Antibody Fv substitutions against a DUF3872 domain-containing protein

A phenylalanine, set between a glutamine and a methionine on one strand, marks the site on this DUF3872 domain-containing protein from Bacteroidota. Around it lie hydrophobic and charged side chains on other strands, and several largely polar loops. All structures and binding outcomes here are computed, not measured.

Target: MKNLFLGLVVLITLTITGCDKNEMRIYRPEEPVVTGFDFNLTMEVGTSIIAKYGTQDLKFRIVPLGQEPSTTYKVSFIQFMGTGTVQGENGDFLGQNIDYVLNDRTFKLKYTSHSDTDHFFEVTVKDNFGHIKKKIVKFMPENEVAQGK

Starting Fv: VH: DVQLQESGPSLVKPSQTLSLTCSVTGDSVTSGAWSWIRKFPGNRLEYMGYVYYLDLTNYNPSLKSRISITRDTSKNQYYLDLNSVTTEDTATYYCANMRDFYWGQGTLVTVSA VL: DIVLTQSPATLSVTPGNSVSLSCRASQSVLDNLHWYQQKSHESPRLLIKYATQLASGIPSRFSGSGSGTDFTLSINSVETEDFGMYFCQQHGDSHVTFGGGTKLEIK

Modelled complex:
């Protein structure tokens, strides 16, 4: 197998001064440290209005700034205002503030409103190298009288 | 660890503006949601409001005409301004982080002539 | 606004016994409810987040249950350090509200 997963070698640039045995300063390079690349997160949502018990799809794309095959991503959400549920693509309901492994760099969450109020929640994506990106989601209720203020 | 600390006057006269500062260490006020809560004599808690993403705010409707919550990212601080106070605004004031539920130690503000 | 009604207002207990505190919401908040403890001269301390999740550093004798409108904080084998005020908080509508509190005191 070719070591094509060697996006690892961030610091192989260590200088090797000539290996001169007579007054040699043998410079032993450290083993390569795998560092991940940061990423951008984009989100697409249809409208900013949701009816009680209506749904909205949230479509996300993770765009890494570089290639590192060992990178994994997790998603979580927390609700700040309003009441609703979030389902993954397989239909499973997500719990709040719990990390879920993502299998792809594009994914969809389905939000279902359970209150006739404004909705405000945050979706967080983290990688295994400590990079974090967040998206704020806001919906207004469909009814003219949004008395959740 | 995230730490929040309230500072400001402990005595304010009626009709004046109550101004408090929350100093934050261990996290940036540019991210998340940052709130003010107060506890009245008699142990009643009231959520006053918060500031979050892009300086958007959400205020308790009972305070909406009098309250302003702002932040200064260069100082890593956020602020409460409550206008036209009365003796009924006497309370212990807390700043708090909404995401991680960290609270400041609280500061007692008395409104009296 | 969603009203949170806590009961009882005062609960007297002998250390070692177990207690349950109630918080009832006037309309469903699903799991958008949190429990705090506040002792005299201290800031509120988060005990339970999202109705059932034990907060970091909180002893396992504390637990939360419920969803929707009816929520319970349980304390197994109350210790002397547990006496104080307990509050629930919701954010399931456009405004955050707190319950009126339950005072846990020594019998």
């Amino acid at each position: 197998m070719k070591n094509l997963f060697l996006g690892l070698v961030v610091l192989i640039t260590l200088t090797i001064t000539g290996c001169d045995k007579n007054e040699m300063r043998i410079y032993r390079p450290e083993e390569p440290v795998v560092t991940g690349f940061d990423f951008n997160l984009t989100m697409e949502v249809g409208t900013s209005i949701i009816a009680k018990y209506g749904t909205q799809d949230l479509k996300f794309r993770i765009v890494p700034l570089g290639q590192e095959p060992s990178t994994t991503y997790k998603v979580s959400f927390i609700q700040f205002m309003g009441t609703g549920t979030v389902q993954g693509e397989n239909g499973d309901f997500l719990g709040q503030n719990i990390d879920y492994v993502l299998n792809d760099r594009t994914f969809k969450l389905k939000y279902t409103s359970h209150s006739d109020t404004d909705h405000f929640f945050e979706v967080t994506v983290k990688d295994n190298f400590g990079h974090i990106k967040k998206k704020i989601v806001k919906f207004m209720p469909e009814n003219e009288v949004a008395q959740g203020k | 660890d995230v730490q929040l600390q309230e500072s400001g006057p402990s005595l304010v006269k009626p009709s004046q503006t109550l101004s408090l500062t929350c100093s934050v260490t261990g996290d940036s006020v540019t991210s998340g949601a940052w709130s003010w809560i107060r506890k009245f004599p008699g142990n009643r808690l009231e959520y006053m409001g918060y500031v979050y993403y892009l300086d958007l705010t959400n205020y308790n409707p009972s305070l909406k005409s009098r309250i302003s919550i702002t932040r200064d990212t260069s100082k890593n601080q956020y602020y409460l301004d409550l206008n036209s106070v009365t003796t009924e605004d006497t309370a212990t004031y807390y700043c708090a982080n909404m995401r991680d539920f960290y609270w400041g130690q609280g500061t007692l503000v008395t409104v009296s002539a | 606004d969603i009203v949170l009604t806590q009961s009882p207002a005062t609960l007297s207990v002998t250390p070692g016994n177990s207690v349950s505190l109630s918080c009832r919401a006037s309309q469903s908040v699903l799991d958008n409810l949190h429990w705090y403890q506040q002792k005299s001269h201290e800031s509120p301390r988060l005990l339970i987040k999202y109705a059932t999740q034990l907060a970091s550093g909180i002893p396992s004798r504390f637990s939360g249950s419920g969803s929707g409108t009816d929520f319970t904080l349980s304390i197994n084998s109350v210790e002397t350090e547990d006496f104080g005020m307990y509050f629930c908080q919701q954010h399931g509508d456009s405004h955050v509200t707190f319950g009126g509190g339950t005072k846990l005191e020594i019998k």

Numbering is sequential along each chain. Binder residues carry VH or VL, and the rest belong to the target. At the start, VH meets I78, M81, F120 and I136, and VH R99 forms a salt bridge with E122. VL lies along Q79, T83 and Q96. This design is the initial running best.

Round 1 assesses VH N58→W/VL Y50→D, and the variant is predicted to bind far less strongly than the running best. VH N58 rests against M81, and the VL Y50 ring against Q96 and N97. Tryptophan may crowd the methionine, while aspartate trades a broad ring for a small charged group. The variant cannot be placed reliably, so both explanations are inferences.

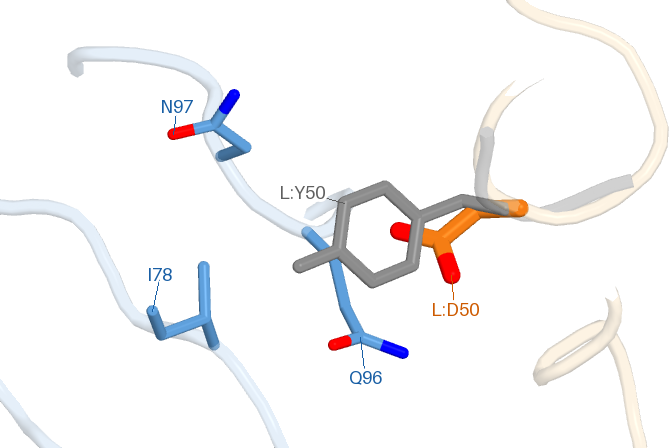
VL Y50→D is laid onto the earlier pose near target I78, Q96 and N97, with the old side chain gray, the new one orange and the target blue. Only one of the repeated predictions is pictured each time, with dashes for its possible hydrogen bonds; some don't hold up in repeat predictions, and the text doesn't count them.

In round 2, the VL H91→G/H95→T form is predicted to perform far worse than the running best. VL H91, in CDR-L3, hydrogen bonds to the Q79 backbone, whereas VL H95 has no lasting contact. No dependable pose emerges. Glycine removes the imidazole and loosens the loop, making it the likelier cause, though it is not tested alone.

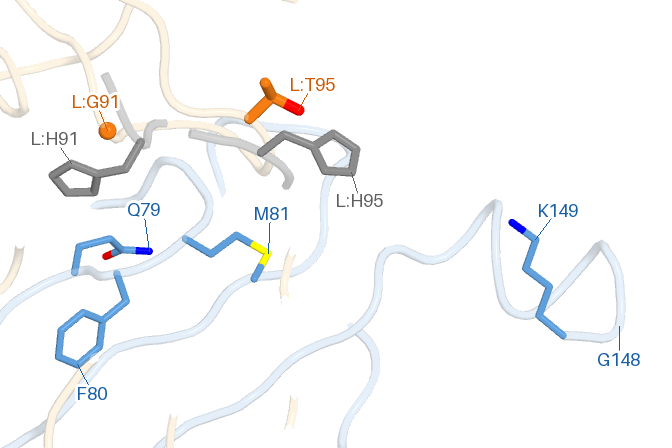
VL H91→G/H95→T is shown with target Q79, F80 and M81.

Modeling of round 3 suggests that, upon VL V29→G/Y50→N, the binder loses much of its affinity. VL V29 only grazes T83 but may support CDR-L1, and asparagine cannot cover Q96 and N97 as tyrosine does. Where this variant sits is uncertain.

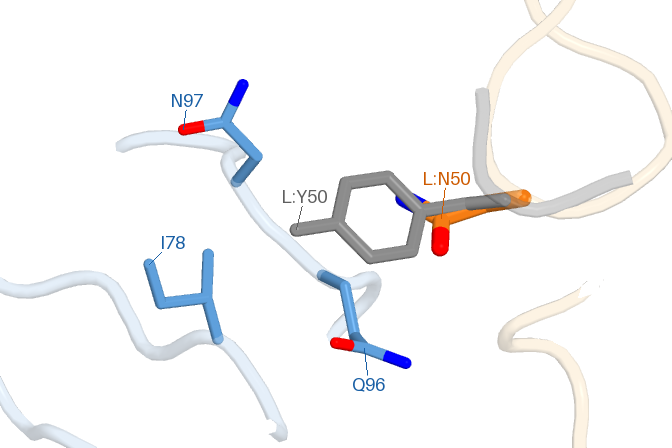
VL Y50→N is laid onto the earlier pose near target I78, Q96 and N97.

If the binder takes on VL Y50→A/D93→E in round 4, its engagement is expected to be impaired. Alanine just brushes Q96 and N97, although VL K49 now leans on N97 and VH R99 on F80. VL E93 skims T83, S115 and T117, as loosely as the aspartate skims M81, G82 and T117. The missing ring is the plausible cost.

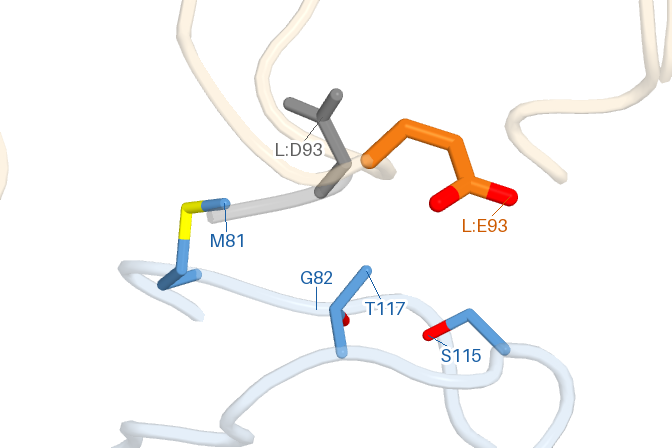
VL D93→E is shown with target M81, G82, S115 and T117.

Round 5 assesses VL L30→S/N32→H, which binds far less strongly than the running best in the prediction. Leucine spans T83, G84 and H114, but serine reaches only T83. Histidine keeps the hydrogen bond to Q96 and adds contact with Q79 and T83. Meanwhile, VL Y50 leaves N97 and VL G92 loses a hydrogen bond to T83. Reduced nonpolar cover and crowding by histidine could both contribute.

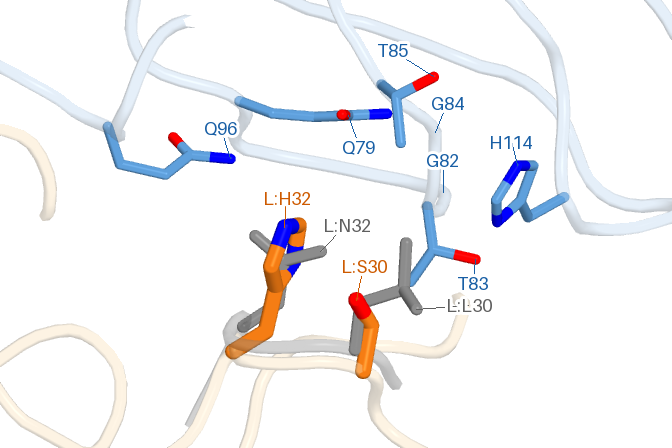
VL L30→S/N32→H is shown with target Q79, T83, G84, Q96 and H114.

The VH Y50→D/VL G92→P form of round 6 is computed to perform far worse than the running best. VH Y50 lightly touches M81 and F120, greasy neighbors that offer a carboxylate little. VL G92 hydrogen bonds to T83 through its backbone, and proline removes the amide hydrogen and restricts the loop. With no trustworthy pose, either could be responsible.

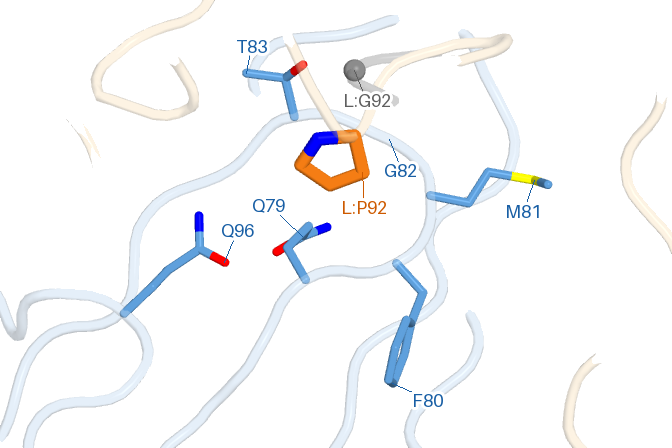
VL G92→P is shown with target M81, G82 and T83.

For round 7, modeling suggests that VL N32→T/Y50→T brings a large loss of affinity. Both original residues meet Q96, the asparagine by a hydrogen bond and the tyrosine with its ring. Short, branched threonines probably cannot reach as far, though the variant's placement is unresolved.

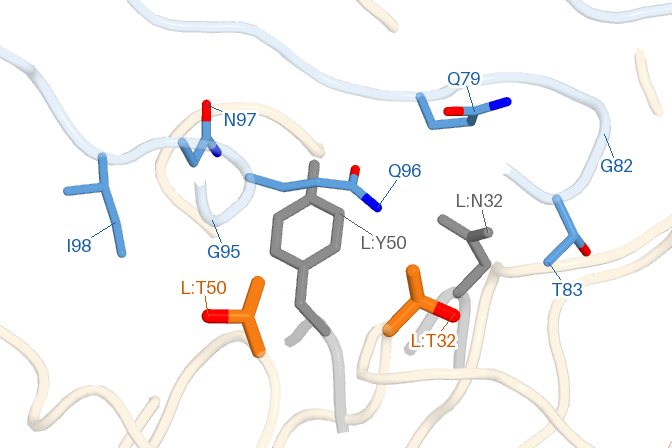
VL N32→T/Y50→T is shown with target Q79, Q96 and N97.

With VH L56→I/VL H95→A in round 8, engagement is predicted to be enhanced. VH L56 merely grazes K138, while isoleucine settles against F120, a suitable partner for a branched hydrocarbon. VL 95 has no stable contact before or after, so any effect there is presumably indirect. Both substitutions enter the running best.

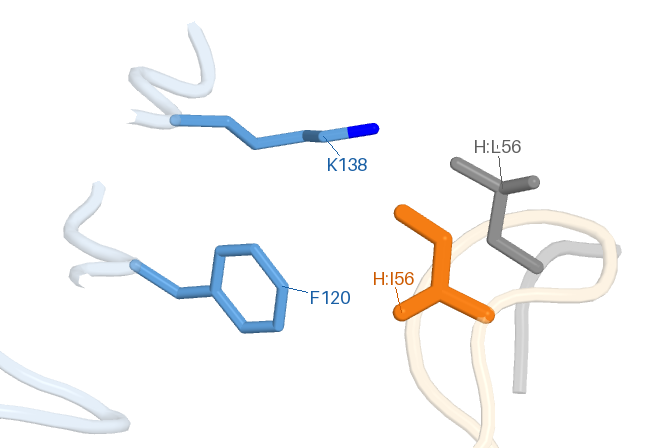
VH L56→I is shown with target F120 and K138.

Round 9 assesses VH A33→K/VL Q53→K, and predicted binding is far weaker than that of the running best. VH A33 now sits against F80, where a long, charged lysine would likely fit poorly. VL Q53 hydrogen bonds to the Q96 backbone, a geometry lysine may not reproduce. The model finds no convincing arrangement for this variant.

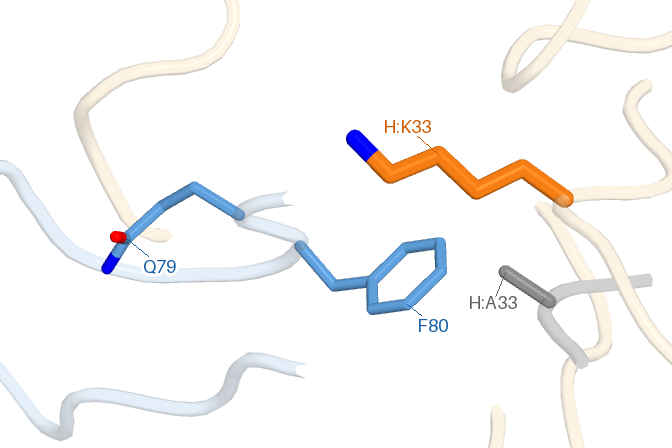
VH A33→K is shown with target Q79 and F80.

In round 10, the VH I56→L/VL L30→I form is predicted to perform on a par with the running best, which stays unchanged. The restored VH leucine shifts from F120 to K138, and VH Y52 loses touch with F80 and I136. VL I30 keeps T83 and H114 but not G84. Either isomer seems tolerable at both positions, which cautions against crediting round 8 to VH I56 alone.

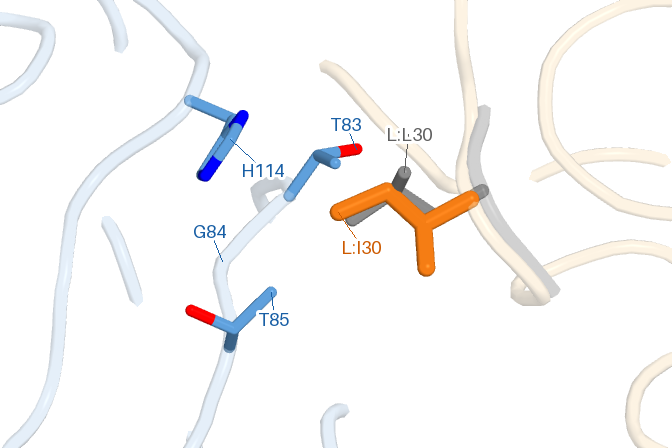
VL L30→I is shown with target T83, G84, T85 and H114.

Modeling of round 11 suggests that, upon VH M98→L/VL V29→I, the binder loses affinity. Leucine gives up methionine's faint contact with F80, and VH A33 also parts from that ring. VL I29 grazes T83 just as valine does. VL D93 gains a backbone hydrogen bond with G82, which may not offset the thinner cover on F80.

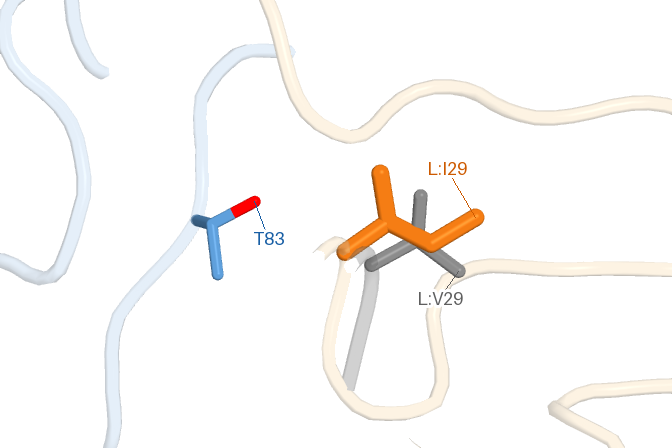
VL V29→I is shown with target T83.

If the binder takes on VL G92→L/D93→W in round 12, its engagement is expected to be severely impaired. The glycine backbone bonds to T83, and the aspartate skims M81, G82, T83 and T117. Bulky side chains may keep the two backbones apart, although no reliable pose is available to show it.

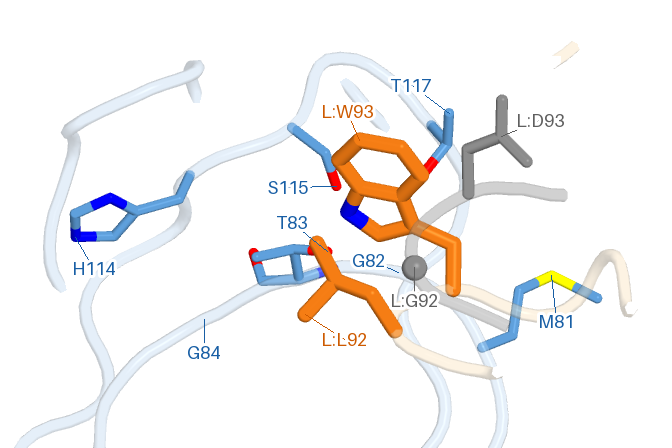
VL G92→L/D93→W is laid onto the earlier pose near target M81, G82, T83 and T117.

Round 13 assesses VL D93→G/V96→Y, and the variant is predicted to bind more strongly than the running best. Glycine replaces aspartate's glancing contacts with a backbone hydrogen bond to G82, and VL S94 comes to rest on T117. Valine makes no consistent contact, whereas tyrosine reaches the side of F80 and hydrogen bonds to its backbone. A more flexible loop and a longer reach may both help, and both substitutions are kept.

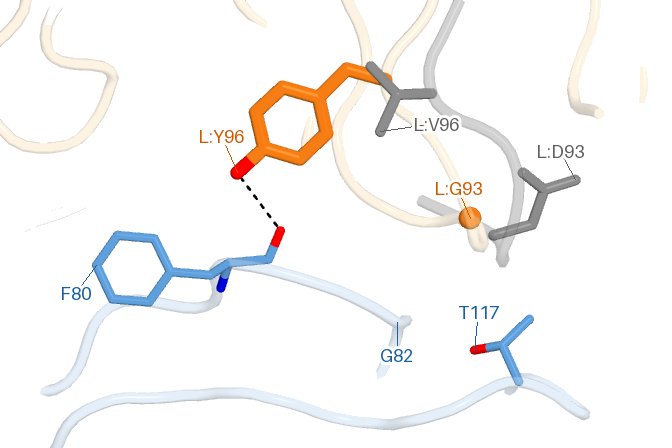
VL D93→G/V96→Y is shown with target F80, G82 and T117.

The VH T57→I/VL V29→I form of round 14 is computed to perform better than the running best and replaces it. VH 57 stays out of regular contact, and VL 29 still only brushes T83. Elsewhere, VL N32 gains Q79 and VL Y50 gains I78, while VL Y96 keeps its hydrogen bond but no longer packs against F80. The substituted residues' own contacts do not explain the gain, and VL V29→I also accompanies the loss in round 11.

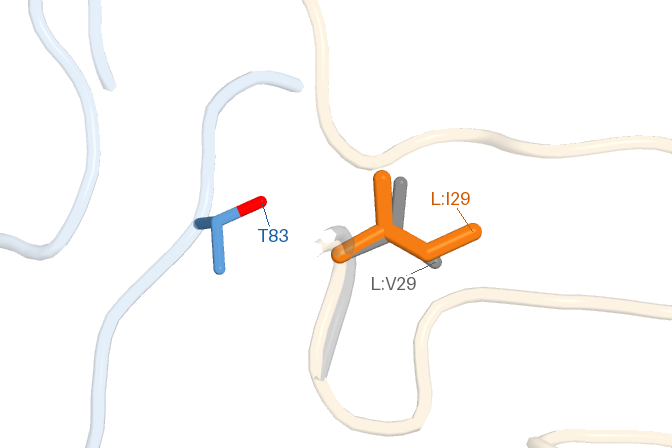
VL V29→I is shown with target T83.

For round 15, modeling suggests that VL L30→A/G92→L costs the binder much of its affinity. Alanine lets go of T83, G84 and H114. Leucine lies against T83, but the glycine's hydrogen bonds are gone, as are those from VL H91 to Q79 and VL G93 to G82. VL N32 also leaves Q79. Added bulk plausibly pries CDR-L3 off the target backbone, though the smaller VL 30 may share the blame.

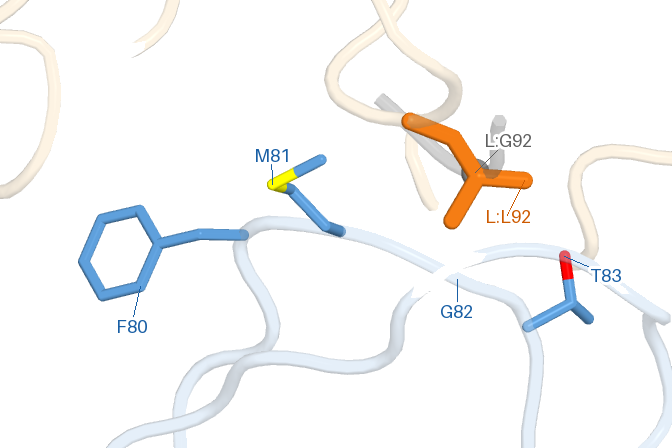
VL G92→L is shown with target F80, M81, G82 and T83.

The overall best is the round 14 design, carrying VH L56→I/T57→I and VL V29→I/D93→G/H95→A/V96→Y. It is predicted to bind far better than the start, with a confidently modeled interface.

Final Fv: VH: DVQLQESGPSLVKPSQTLSLTCSVTGDSVTSGAWSWIRKFPGNRLEYMGYVYYLDIINYNPSLKSRISITRDTSKNQYYLDLNSVTTEDTATYYCANMRDFYWGQGTLVTVSA VL: DIVLTQSPATLSVTPGNSVSLSCRASQSILDNLHWYQQKSHESPRLLIKYATQLASGIPSRFSGSGSGTDFTLSINSVETEDFGMYFCQQHGGSAYTFGGGTKLEIK

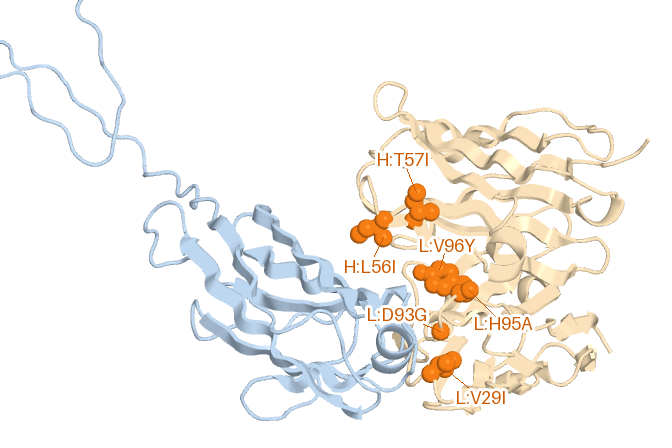
The whole final complex shows the target in pale blue, the binder in pale orange and the side chains that differ from the start as orange spheres.

The predictions favor a binder that follows the target backbone from Q79 to T83, with glycines at VL 92 and 93, and with VL H91 and VL Y96 supplying side-chain hydrogen bonds. They favor a large aliphatic residue at VL 30 over T83 and H114, and tyrosine at VL 50 across I78, Q96 and N97, with polar VL D31, N32 and Q53 bonding to Q96.

Around F80, F120 and I136, the favored design offers small VH A33, tyrosines at VH 50, 52 and 53, and isoleucine at VH 56, where leucine also appears acceptable. VH N58 meets M81, and VH R99 pairs with E122 despite nearby K134. Because substitutions come in pairs, individual preferences remain inferences. The predictions argue against shrinking VL 30 or VL 50, stripping VL H91, putting bulk or proline at VL 92, and introducing charge at VH 33 or VH 50 beside the hydrophobic patch.